# Fitting a Helical Binder to a Polar Groove on Pectate Lyase

Some protein surfaces offer a broad greasy patch to cover. This one does not. The target is pectate lyase, an enzyme that breaks down pectate in plant cell walls, and the chosen site mixes polar loops, several acidic side chains and a few scattered nonpolar spots. A binder here must gather small pieces of nonpolar contact while giving its polar and charged groups suitable partners.

Target sequence: MNRKIALRTAVGGSAMALAIFSTAYVAEATTAEPKDTGALAKMSHSAAAKKLSDAGIGIRSSGGCSDRNNPTCTSLEQVNSASIDGAITLKGASKCDLTVTGGTETGHASGEFSHWNGYKLDFAMTGCLSSYVKNTFTSIGGNKWQSGSGNIYFDESNHWDVTFHNCGGCLDGGKG

Starting binder, a 69-residue minibinder: SIEDASEDEMEEMFFEFREDLAKGKVSKAVLEALKEYAKKAPKASDKERKRMDKEFLKFVRDDKKRRGQ

Co-folded model of the target and the binder:
């Protein structure tokens, strides 16, 4: 049986016992909690940077570095995989050139959905990106636009500060 | 005021700080405060980091005022 789904894994609460341990037991019988699955899985800088590069997304820092403890660097260390996936979706949908100019490095405001916690990326301000965001997403006031997946695009004048909630139309289920 | 700043306002203040830092327009005292902030903040709870953020940005603002910037 290909569990897991995907395997090994199944969710509990389905029993297929019909002799083989029921559907309800199988639906709940997820066997292993993957270490880094889902929207909150953390990535190393090198893995995240490779995914961005493979998608044609640039990374730039004023200090030319990726040290997470230096605010002039752009780091992706401990970024949520969903934030990187969200950036890649944005690239494909907008057709814009994208450059990440801020990630998980120190020197950003704290919060549950902060840069440091892996939820936010800064993108260089371009006419293409600004037109795409303002024409495609819903203005919610305060120089912010919200996508259908619940991501928040904040126009901070010199860059777009994007919070990747990626809850499919809800913000972690509505956390904002 | 910093004490009443929203997360968005705090982020804008941090952005201004990062620009000044990149241009070399911060004092040695601010650089030392940043070093201590960067050492402690990764290990702090979210509540404690919010307090540390406000203290750090207040220090930066007060330093700029003292230097006439």
């Amino acid at each position: 049986m290909n569990r897991k789904i995907a395997l090994r894994t199944a969710v509990g609460g389905s029993a297929m016992a019909l002799a083989i341990f029921s559907t309800a037991y199988v639906a709940e019988a997820t066997t292993a909690e993957p270490k880094d699955t889902g929207a909150l899985a953390k990535m190393s800088h090198s893995a995240a940077a490779k995914k961005l590069s493979d998608a044609g997304i640039g990374i730039r820092s004023s200090g030319g570095c990726s040290d997470r403890n230096n605010p002039t660097c752009t780091s992706l260390e401990q970024v949520n995989s969903a934030s990187i996936d969200g950036a890649i979706t944005l690239k494909g949908a907008s057709k814009c050139d994208l450059t990440v100019t801020g990630g998980t490095e120190t020197g950003h405001a704290s919060g549950e959905f902060s840069h440091w916690n892996g939820y936010k990326l800064d993108f260089a301000m371009t006419g293409c990106l600004s037109s795409y965001v303002k024409n495609t997403f819903t203005s919610i006031g305060g120089n912010k636009w919200q996508s259908g997946s619940g991501n928040i695009y904040f126009d901070e004048s010199n860059h777009w500060d994007v919070t990747f909630h990626n809850c499919g139309g809800c913000l972690d289920g509505g956390k904002g | 005021s910093i004490e009443d700043a929203s997360e968005d306002e705090m982020e804008e203040m941090f952005f201004e700080f990062r620009e000044d830092l990149a241009k070399g327009k911060v004092s040695k005292a601010v650089l030392e405060a940043l070093k201590e902030y960067a050492k402690k903040a990764p290990k702090a709870s979210d509540k404690e980091r919010k307090r540390m953020d406000k203290e750090f940005l207040k220090f930066v603002r007060d330093d700029k005022k003292r230097r006439g910037q």

All structures and outcomes here were computed, not measured, so the effects on binding described below might not match what an experiment would show.

## The site and the starting binder

Helix 1 of the binder did most of the work. Its E11 hydrogen-bonded to the target's H108 and to the backbone of A109, though it also sat near the acidic D122, E156 and D161. Its R18 reached P71, G107, H108 and D122, and its F14 lay against G107, H108 and A109. At one end, binder D8 paired with the target's K144 and touched F154. Helix 2 contributed L34 against P71 and P42 against W116. Helix 3 added R49 and D53, which bonded to S110.

In each round, mutations were made to the reference, meaning the best design so far.

## Helix 1 along the H108 loop

The first round combined E11Q and R18E. In the reference, E11 held H108 and A109, while R18 packed on P71 and H108, bonded to H108 and the G107 backbone, and formed a salt bridge with D122. With both mutations applied, binding to the target was presumably much reduced, and the reference stayed. The model gave no reliable placement, so new contacts could not be read. R18E probably hurt by setting a negative charge where a positive one had faced D122, but the pair was not separated.

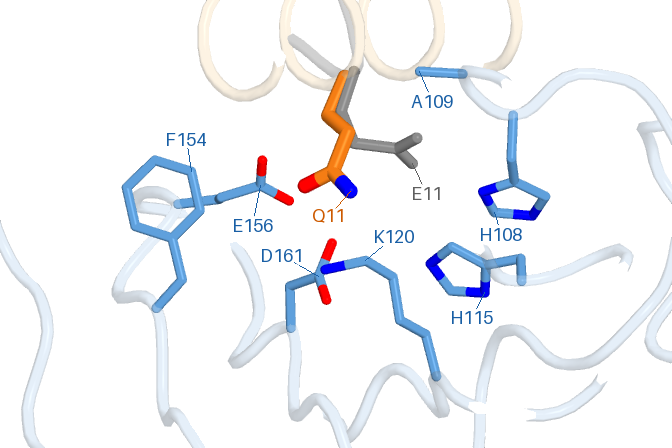
E11Q laid onto the earlier design's pose, with the old side chain in gray, the new one in orange and target residues including H108, A109 and E156 in blue. Each close-up shows one of several predicted models, with close polar atoms joined by dashes; the description keeps to bonds found in a majority of the models.

The next round tested E11I alone, giving up the bonds to H108 and A109 along with the nearby negative charges. According to the prediction, E11I made the binder no better or worse at holding the target, and the reference was kept. I11 packed on the target's F154 instead, where E12 now packed too, and R18 shifted its bonding to the P71 backbone and E105. Nonpolar contact and relief from like charges may have offset the lost hydrogen bonds.

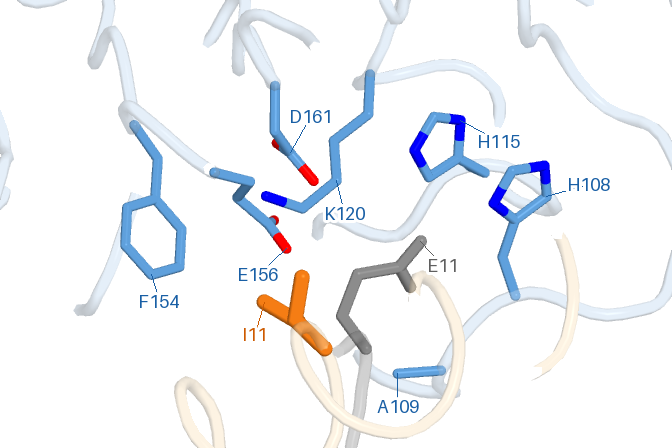
E11I beside target residues H108, A109, F154 and E156.

Three helix 1 mutations then came together: F14Y, F15L and R18Y. F14 had packed on G107, H108 and A109, F15 on N158 and H159, and R18 had made its usual set of contacts with P71, G107, H108 and D122. In terms of binding the target, the trio was presumably far inferior to the reference, which was retained. No dependable pose emerged. Tyrosine at 18 lacks arginine's positive charge, a likely handicap near D122, though the other two changes may have contributed.

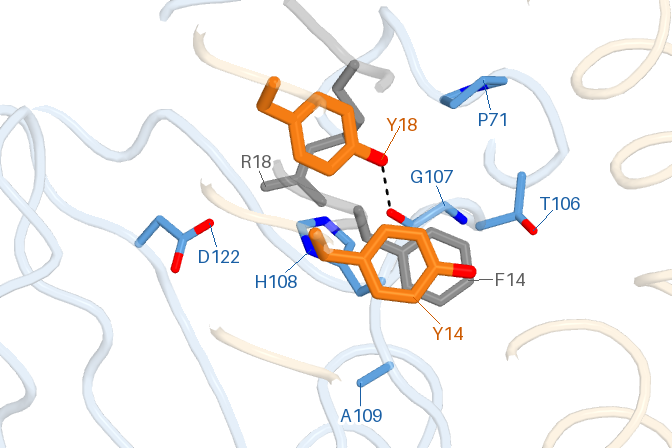
R18Y and F14Y beside target residues P71, G107, H108, A109 and D122.

E11L and D53H followed as a pair. E11 had its bonds to H108 and A109, while D53, on helix 3, bonded to the side chain and backbone of S110. As far as binding the target goes, the pair was predicted to be strongly detrimental, so neither mutation was carried forward. The new side chains could not be placed with confidence. Since the similarly nonpolar E11I had been tolerated, the loss of D53 is a reasonable suspect, but this round could not prove it.

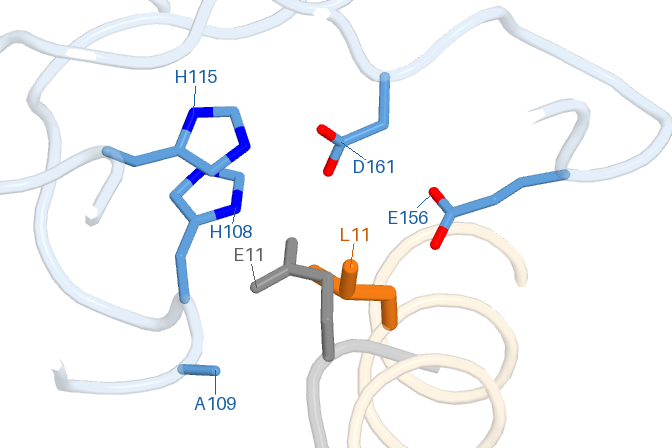
E11L beside target residues H108, A109, H115, E156 and D161.

The following round spread across all three helices with R18L, L34W and R49E. R18 touched P71, G107, H108 and D122; L34 packed on P71; R49 bonded to S110 and packed on W116. With these three applied, binding to the target was presumably much reduced, and the reference stood. Its contacts were again unreadable. Two positive charges had been removed, one of them from beside D122, which may have mattered, but the round did not isolate any single cause.

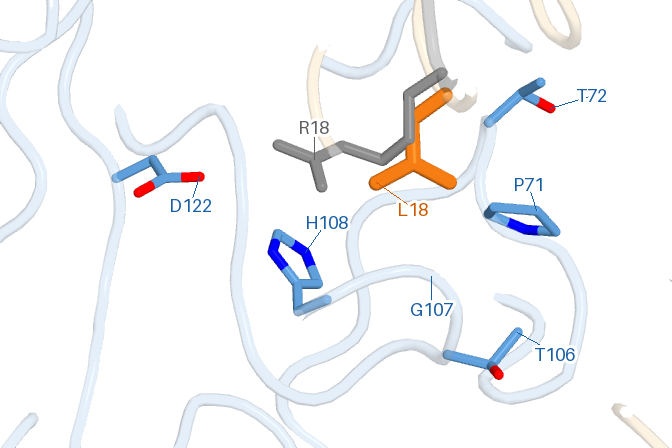
R18L laid onto the earlier design's pose, beside target residues P71, G107, H108 and D122.

Next came D8M, M10L and E11D. D8 had paired with K144 and packed on F154, M10 only brushed A109, and E11 held H108 and A109. According to the prediction, the trio made the binder far worse at holding the target, and the reference remained. Without a trustworthy pose, the contacts offered no explanation. D8M certainly removed the negative charge that had faced K144, a plausible cost, but E11D was also present and the two could not be told apart here.

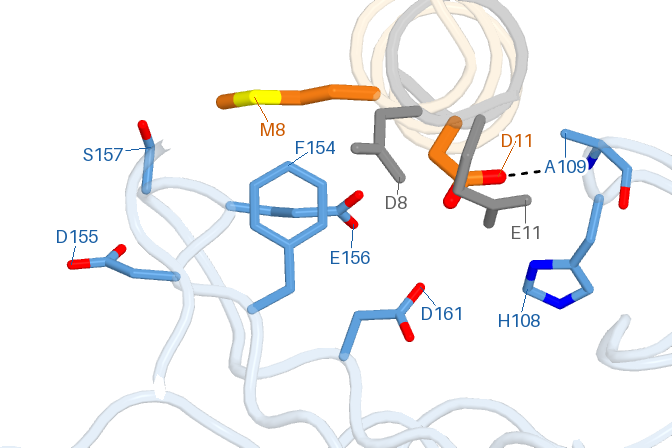
E11D and D8M beside target residues H108, A109, F154 and E156.

## The P71 ridge and the flanks of helix 1

Attention moved to helix 2 with L34Y. L34 had packed on the target's P71. In terms of binding the target, L34Y presumably left the binder on par with the reference, which was not replaced. Y34 kept the contact with P71 and added hydrogen bonds to T106 and the G107 backbone. Tyrosine is large enough to cover the proline and has a hydroxyl group for polar neighbors, yet the extra bonds brought no predicted gain. The contacts do not show why.

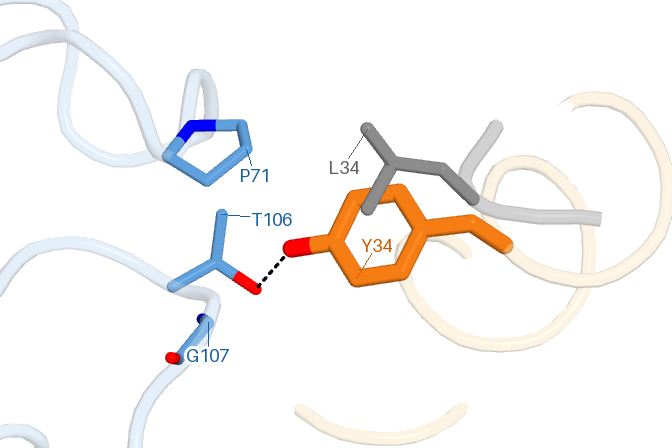
L34Y beside target residues P71, T106 and G107.

E19G tested the outer edge of helix 1, where E19 made only slight contact with the target's N158. As far as binding the target goes, E19G was predicted to be neutral, and the reference was unchanged. G19 made no lasting contact. With so little to lose at this position, removing the side chain probably cost little.

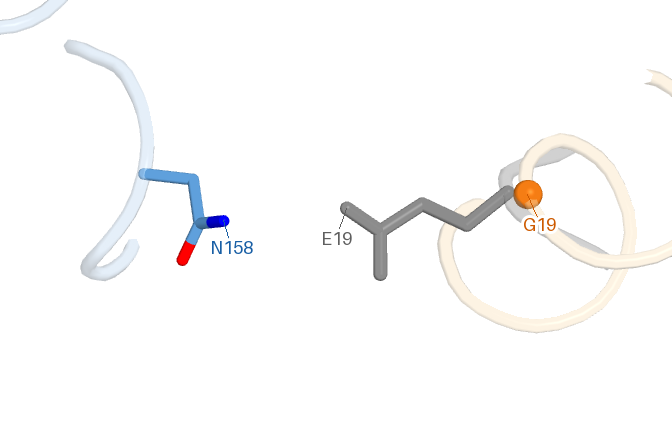
E19G beside target residue N158.

F17R was also tried alone. F17 had only light contact with P71. With F17R applied, binding to the target was presumably much reduced, and the mutation was dropped. The pose was too uncertain to read. Such a small contact does not explain so large a drop; perhaps swapping a nonpolar aromatic ring for a charged chain disturbed the binder itself, but the contacts cannot confirm that.

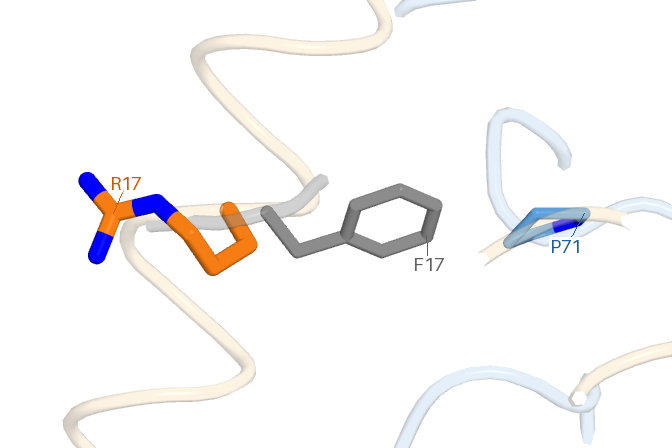
F17R beside target residue P71.

The next pair was E12D and R18Q. E12 lay near the target's E156, a neighbor of like charge, while R18 carried its contacts with P71, G107, H108 and D122. According to the prediction, the pair made the binder far worse at holding the target, so the reference held. The new contacts were not resolved. Glutamine is polar but uncharged, so it could not replace arginine's salt bridge with D122. That may be part of the answer, with E12D's share unknown.

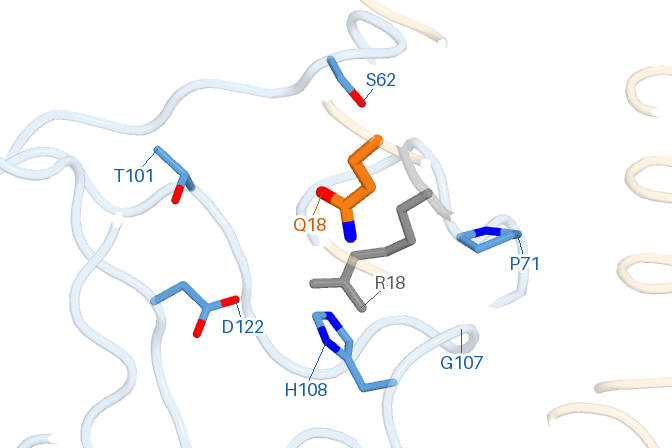
R18Q beside target residues P71, G107, H108 and D122.

E11D then returned by itself. E11 had bonded to H108 and the A109 backbone, with D122, E156 and D161 nearby. In terms of binding the target, E11D presumably made the binder far inferior to the reference, which stayed in place. D11 lost the contacts with H108 and A109 but remained near E156 and D161. Aspartate is shorter than glutamate, so it likely kept the unfavorable charge without the reach that had compensated for it.

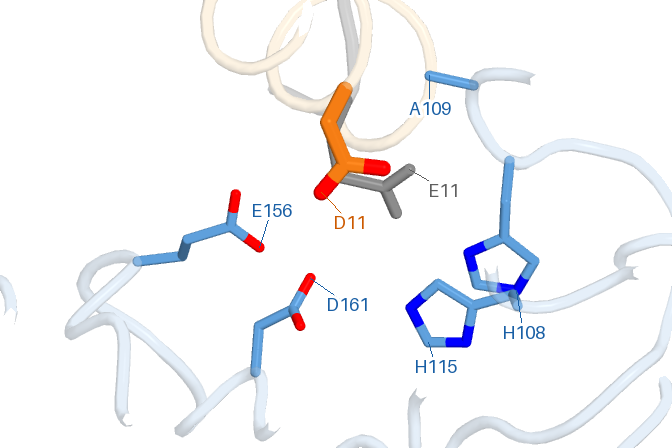
E11D beside target residues H108, A109, H115, E156 and D161.

## The S62 and T72 corner

At the far end of helix 1, A22L replaced a small side chain that only grazed the target's S62 and T72. As far as binding the target goes, A22L was predicted to be beneficial, and it became part of the new reference. L22 packed on both residues. Elsewhere, D46 and R49 gained hydrogen bonds to N117 and K50 packed on S110, while F15 lost H159 and both E11 and E12 lost a nearby like charge. Leucine's larger nonpolar side chain probably filled this corner better than alanine.

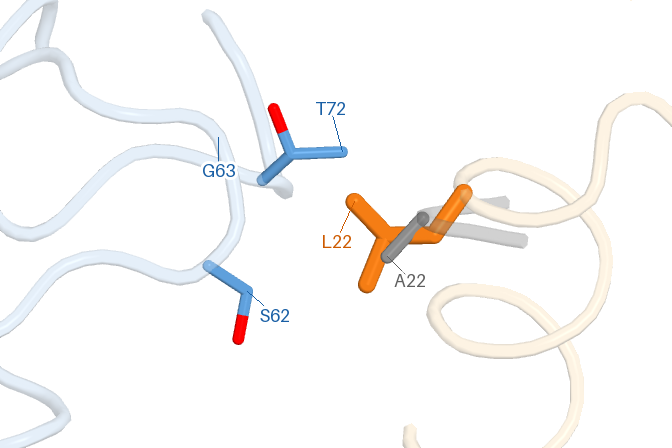
A22L beside target residues S62, G63 and T72.

The same position was then changed again, with L22K. L22 was packing on S62 and T72. With L22K applied, binding to the target was presumably reduced, though less drastically than in the steepest drops, and L22 was kept. K22 still packed on S62 but no longer on T72. R49 lost its bond to N117, E11 again sat near D122, and F15 regained H159. Lysine is long enough to reach the corner, but its charge probably made it a poorer packing partner than leucine.

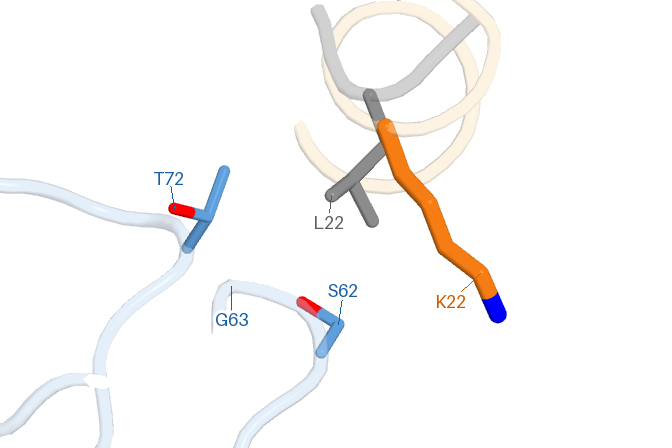
L22K beside target residues S62, G63 and T72.

E7W, F14D and R18L came next, all on helix 1. E7 lightly touched A109, S110 and G111; F14 packed on G107, H108 and A109; and R18, in this reference, packed on P71 and bonded to the G107 backbone. According to the prediction, the trio made the binder far worse at holding the target, and it was set aside. No firm pose was available. F14D put a charge in place of a nonpolar ring, a likely source of trouble, but its effect was not isolated.

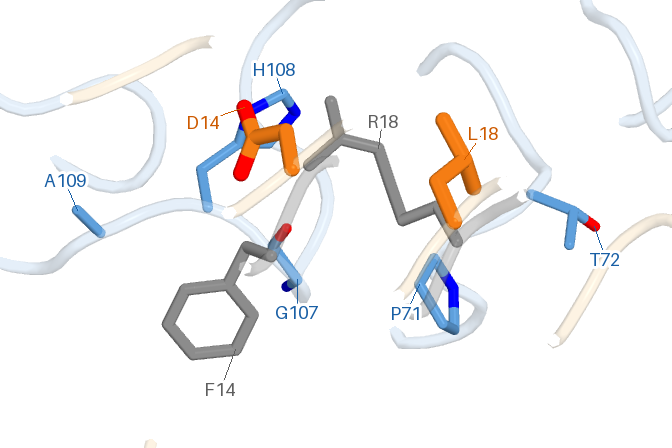
F14D and R18L laid onto the earlier design's pose, beside target residues P71, G107, H108 and A109.

## Helix 3 at S110, and the outer contacts

F14H, D46P and D53F joined helix 1 to helix 3. F14 packed on the G107 to A109 stretch, D46 bonded to N117, and D53 bonded to the side chain and backbone of S110. In terms of binding the target, the trio presumably made the binder far inferior to the reference, which was preserved. The contacts could not be determined. Proline commonly disrupts helices, and phenylalanine's side chain cannot form aspartate's hydrogen bonds, so either change could have contributed.

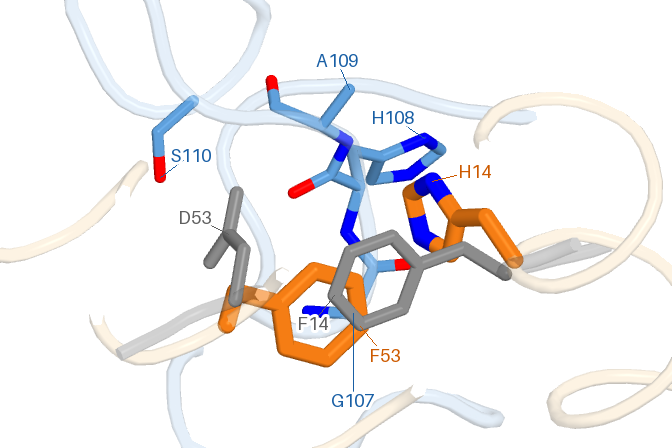
F14H and D53F laid onto the earlier design's pose, beside target residues G107, H108, A109 and S110.

Another trio combined F15L, K39E and K50V. F15 packed on N158, K39 had no lasting target contact, and K50 packed on S110. As far as binding the target goes, the trio was predicted to be beneficial, and all three mutations entered the reference. V50 still packed on S110, L15 lost its contact with N158, and E39 touched nothing steadily. The contacts do not explain the gain, and no one mutation can claim it.

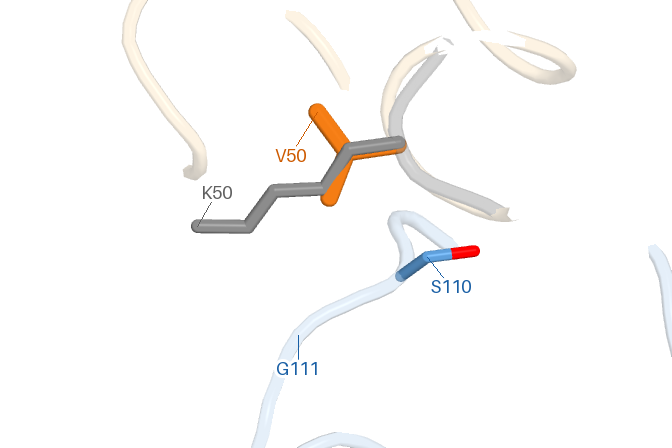
K50V, with the old binder laid onto the new pose, beside target residues S110 and G111.

L15Y and A38V were then added together. L15 had no steady contact, and A38, on helix 2, only skimmed the target's N69. With both applied, binding to the target was presumably enhanced, and the pair was adopted. Y15 packed on N158 and hydrogen-bonded to it, V38 packed on N69, and E11 again lay near D122. Tyrosine's ring and hydroxyl group suit a polar neighbor, while valine offers more contact surface than alanine. Both may have helped, but their shares are unknown.

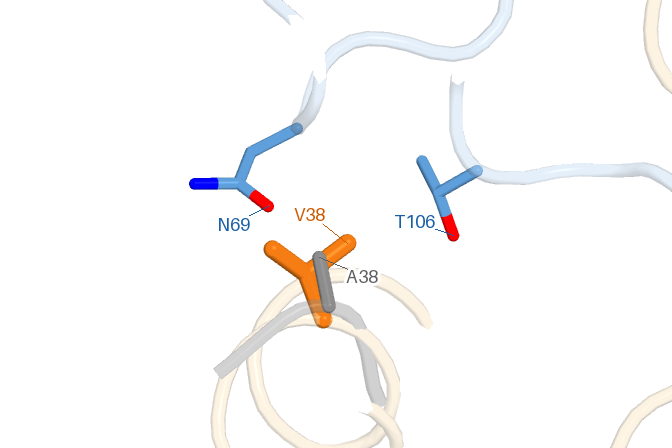
A38V beside target residues N69 and T106.

That design was the overall best, and its binding was predicted to be far better than the starting binder's. It carried F15Y, A22L, A38V, K39E and K50V relative to the start.

Final binder: SIEDASEDEMEEMFYEFREDLLKGKVSKAVLEALKEYVEKAPKASDKERVRMDKEFLKFVRDDKKRRGQ

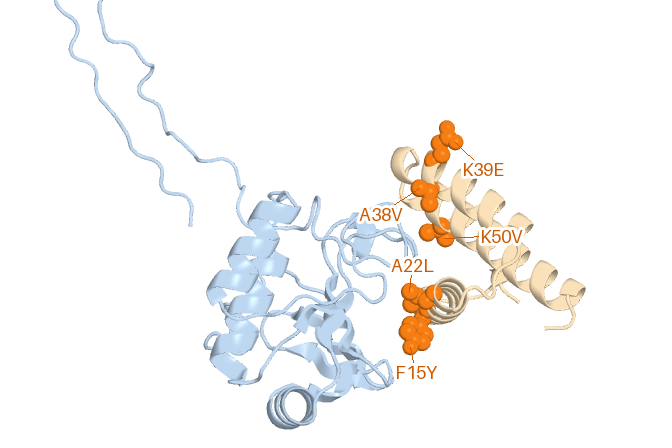
The whole final complex, with the target in pale blue, the binder in pale orange and the side chains that differ from the start as orange spheres.

## What this target wants from a binder

The predictions favor a helix 1 that meets the H108 loop with a precise mix of side chains. At position 11, glutamate works through H108 and A109, and isoleucine appears to be an acceptable alternative through F154. Aspartate should be avoided: it was predicted to be far worse even alone.

R18 and F14 look important. Every replacement tried at 18 (glutamate, tyrosine, leucine, glutamine) and at 14 (tyrosine, aspartate, histidine) fell in a round with a large predicted loss. Yet each came with other mutations, so the case for a long positive side chain near P71 and G107, and for phenylalanine against G107 to A109, is strong suspicion rather than proof.

The clearest preference is at position 22, where S62 and T72 favor leucine over both alanine and lysine. Facing P71, position 34 accepts leucine or tyrosine. Position 17 should not become arginine, although its contacts do not say why, and position 19 seems free to vary.

Tyrosine at 15 facing N158, valine at 38 facing N69 and valine at 50 facing S110 all belong to the best design, but they arrived in groups and their individual value is untested. The same caution applies to keeping D8 near K144, D46 near N117, R49 near W116 and D53 at S110: their replacements appeared only in combinations predicted to be far worse. The sensible course is to preserve these polar partnerships, add modest nonpolar bulk at the edges, and test uncertain positions one at a time.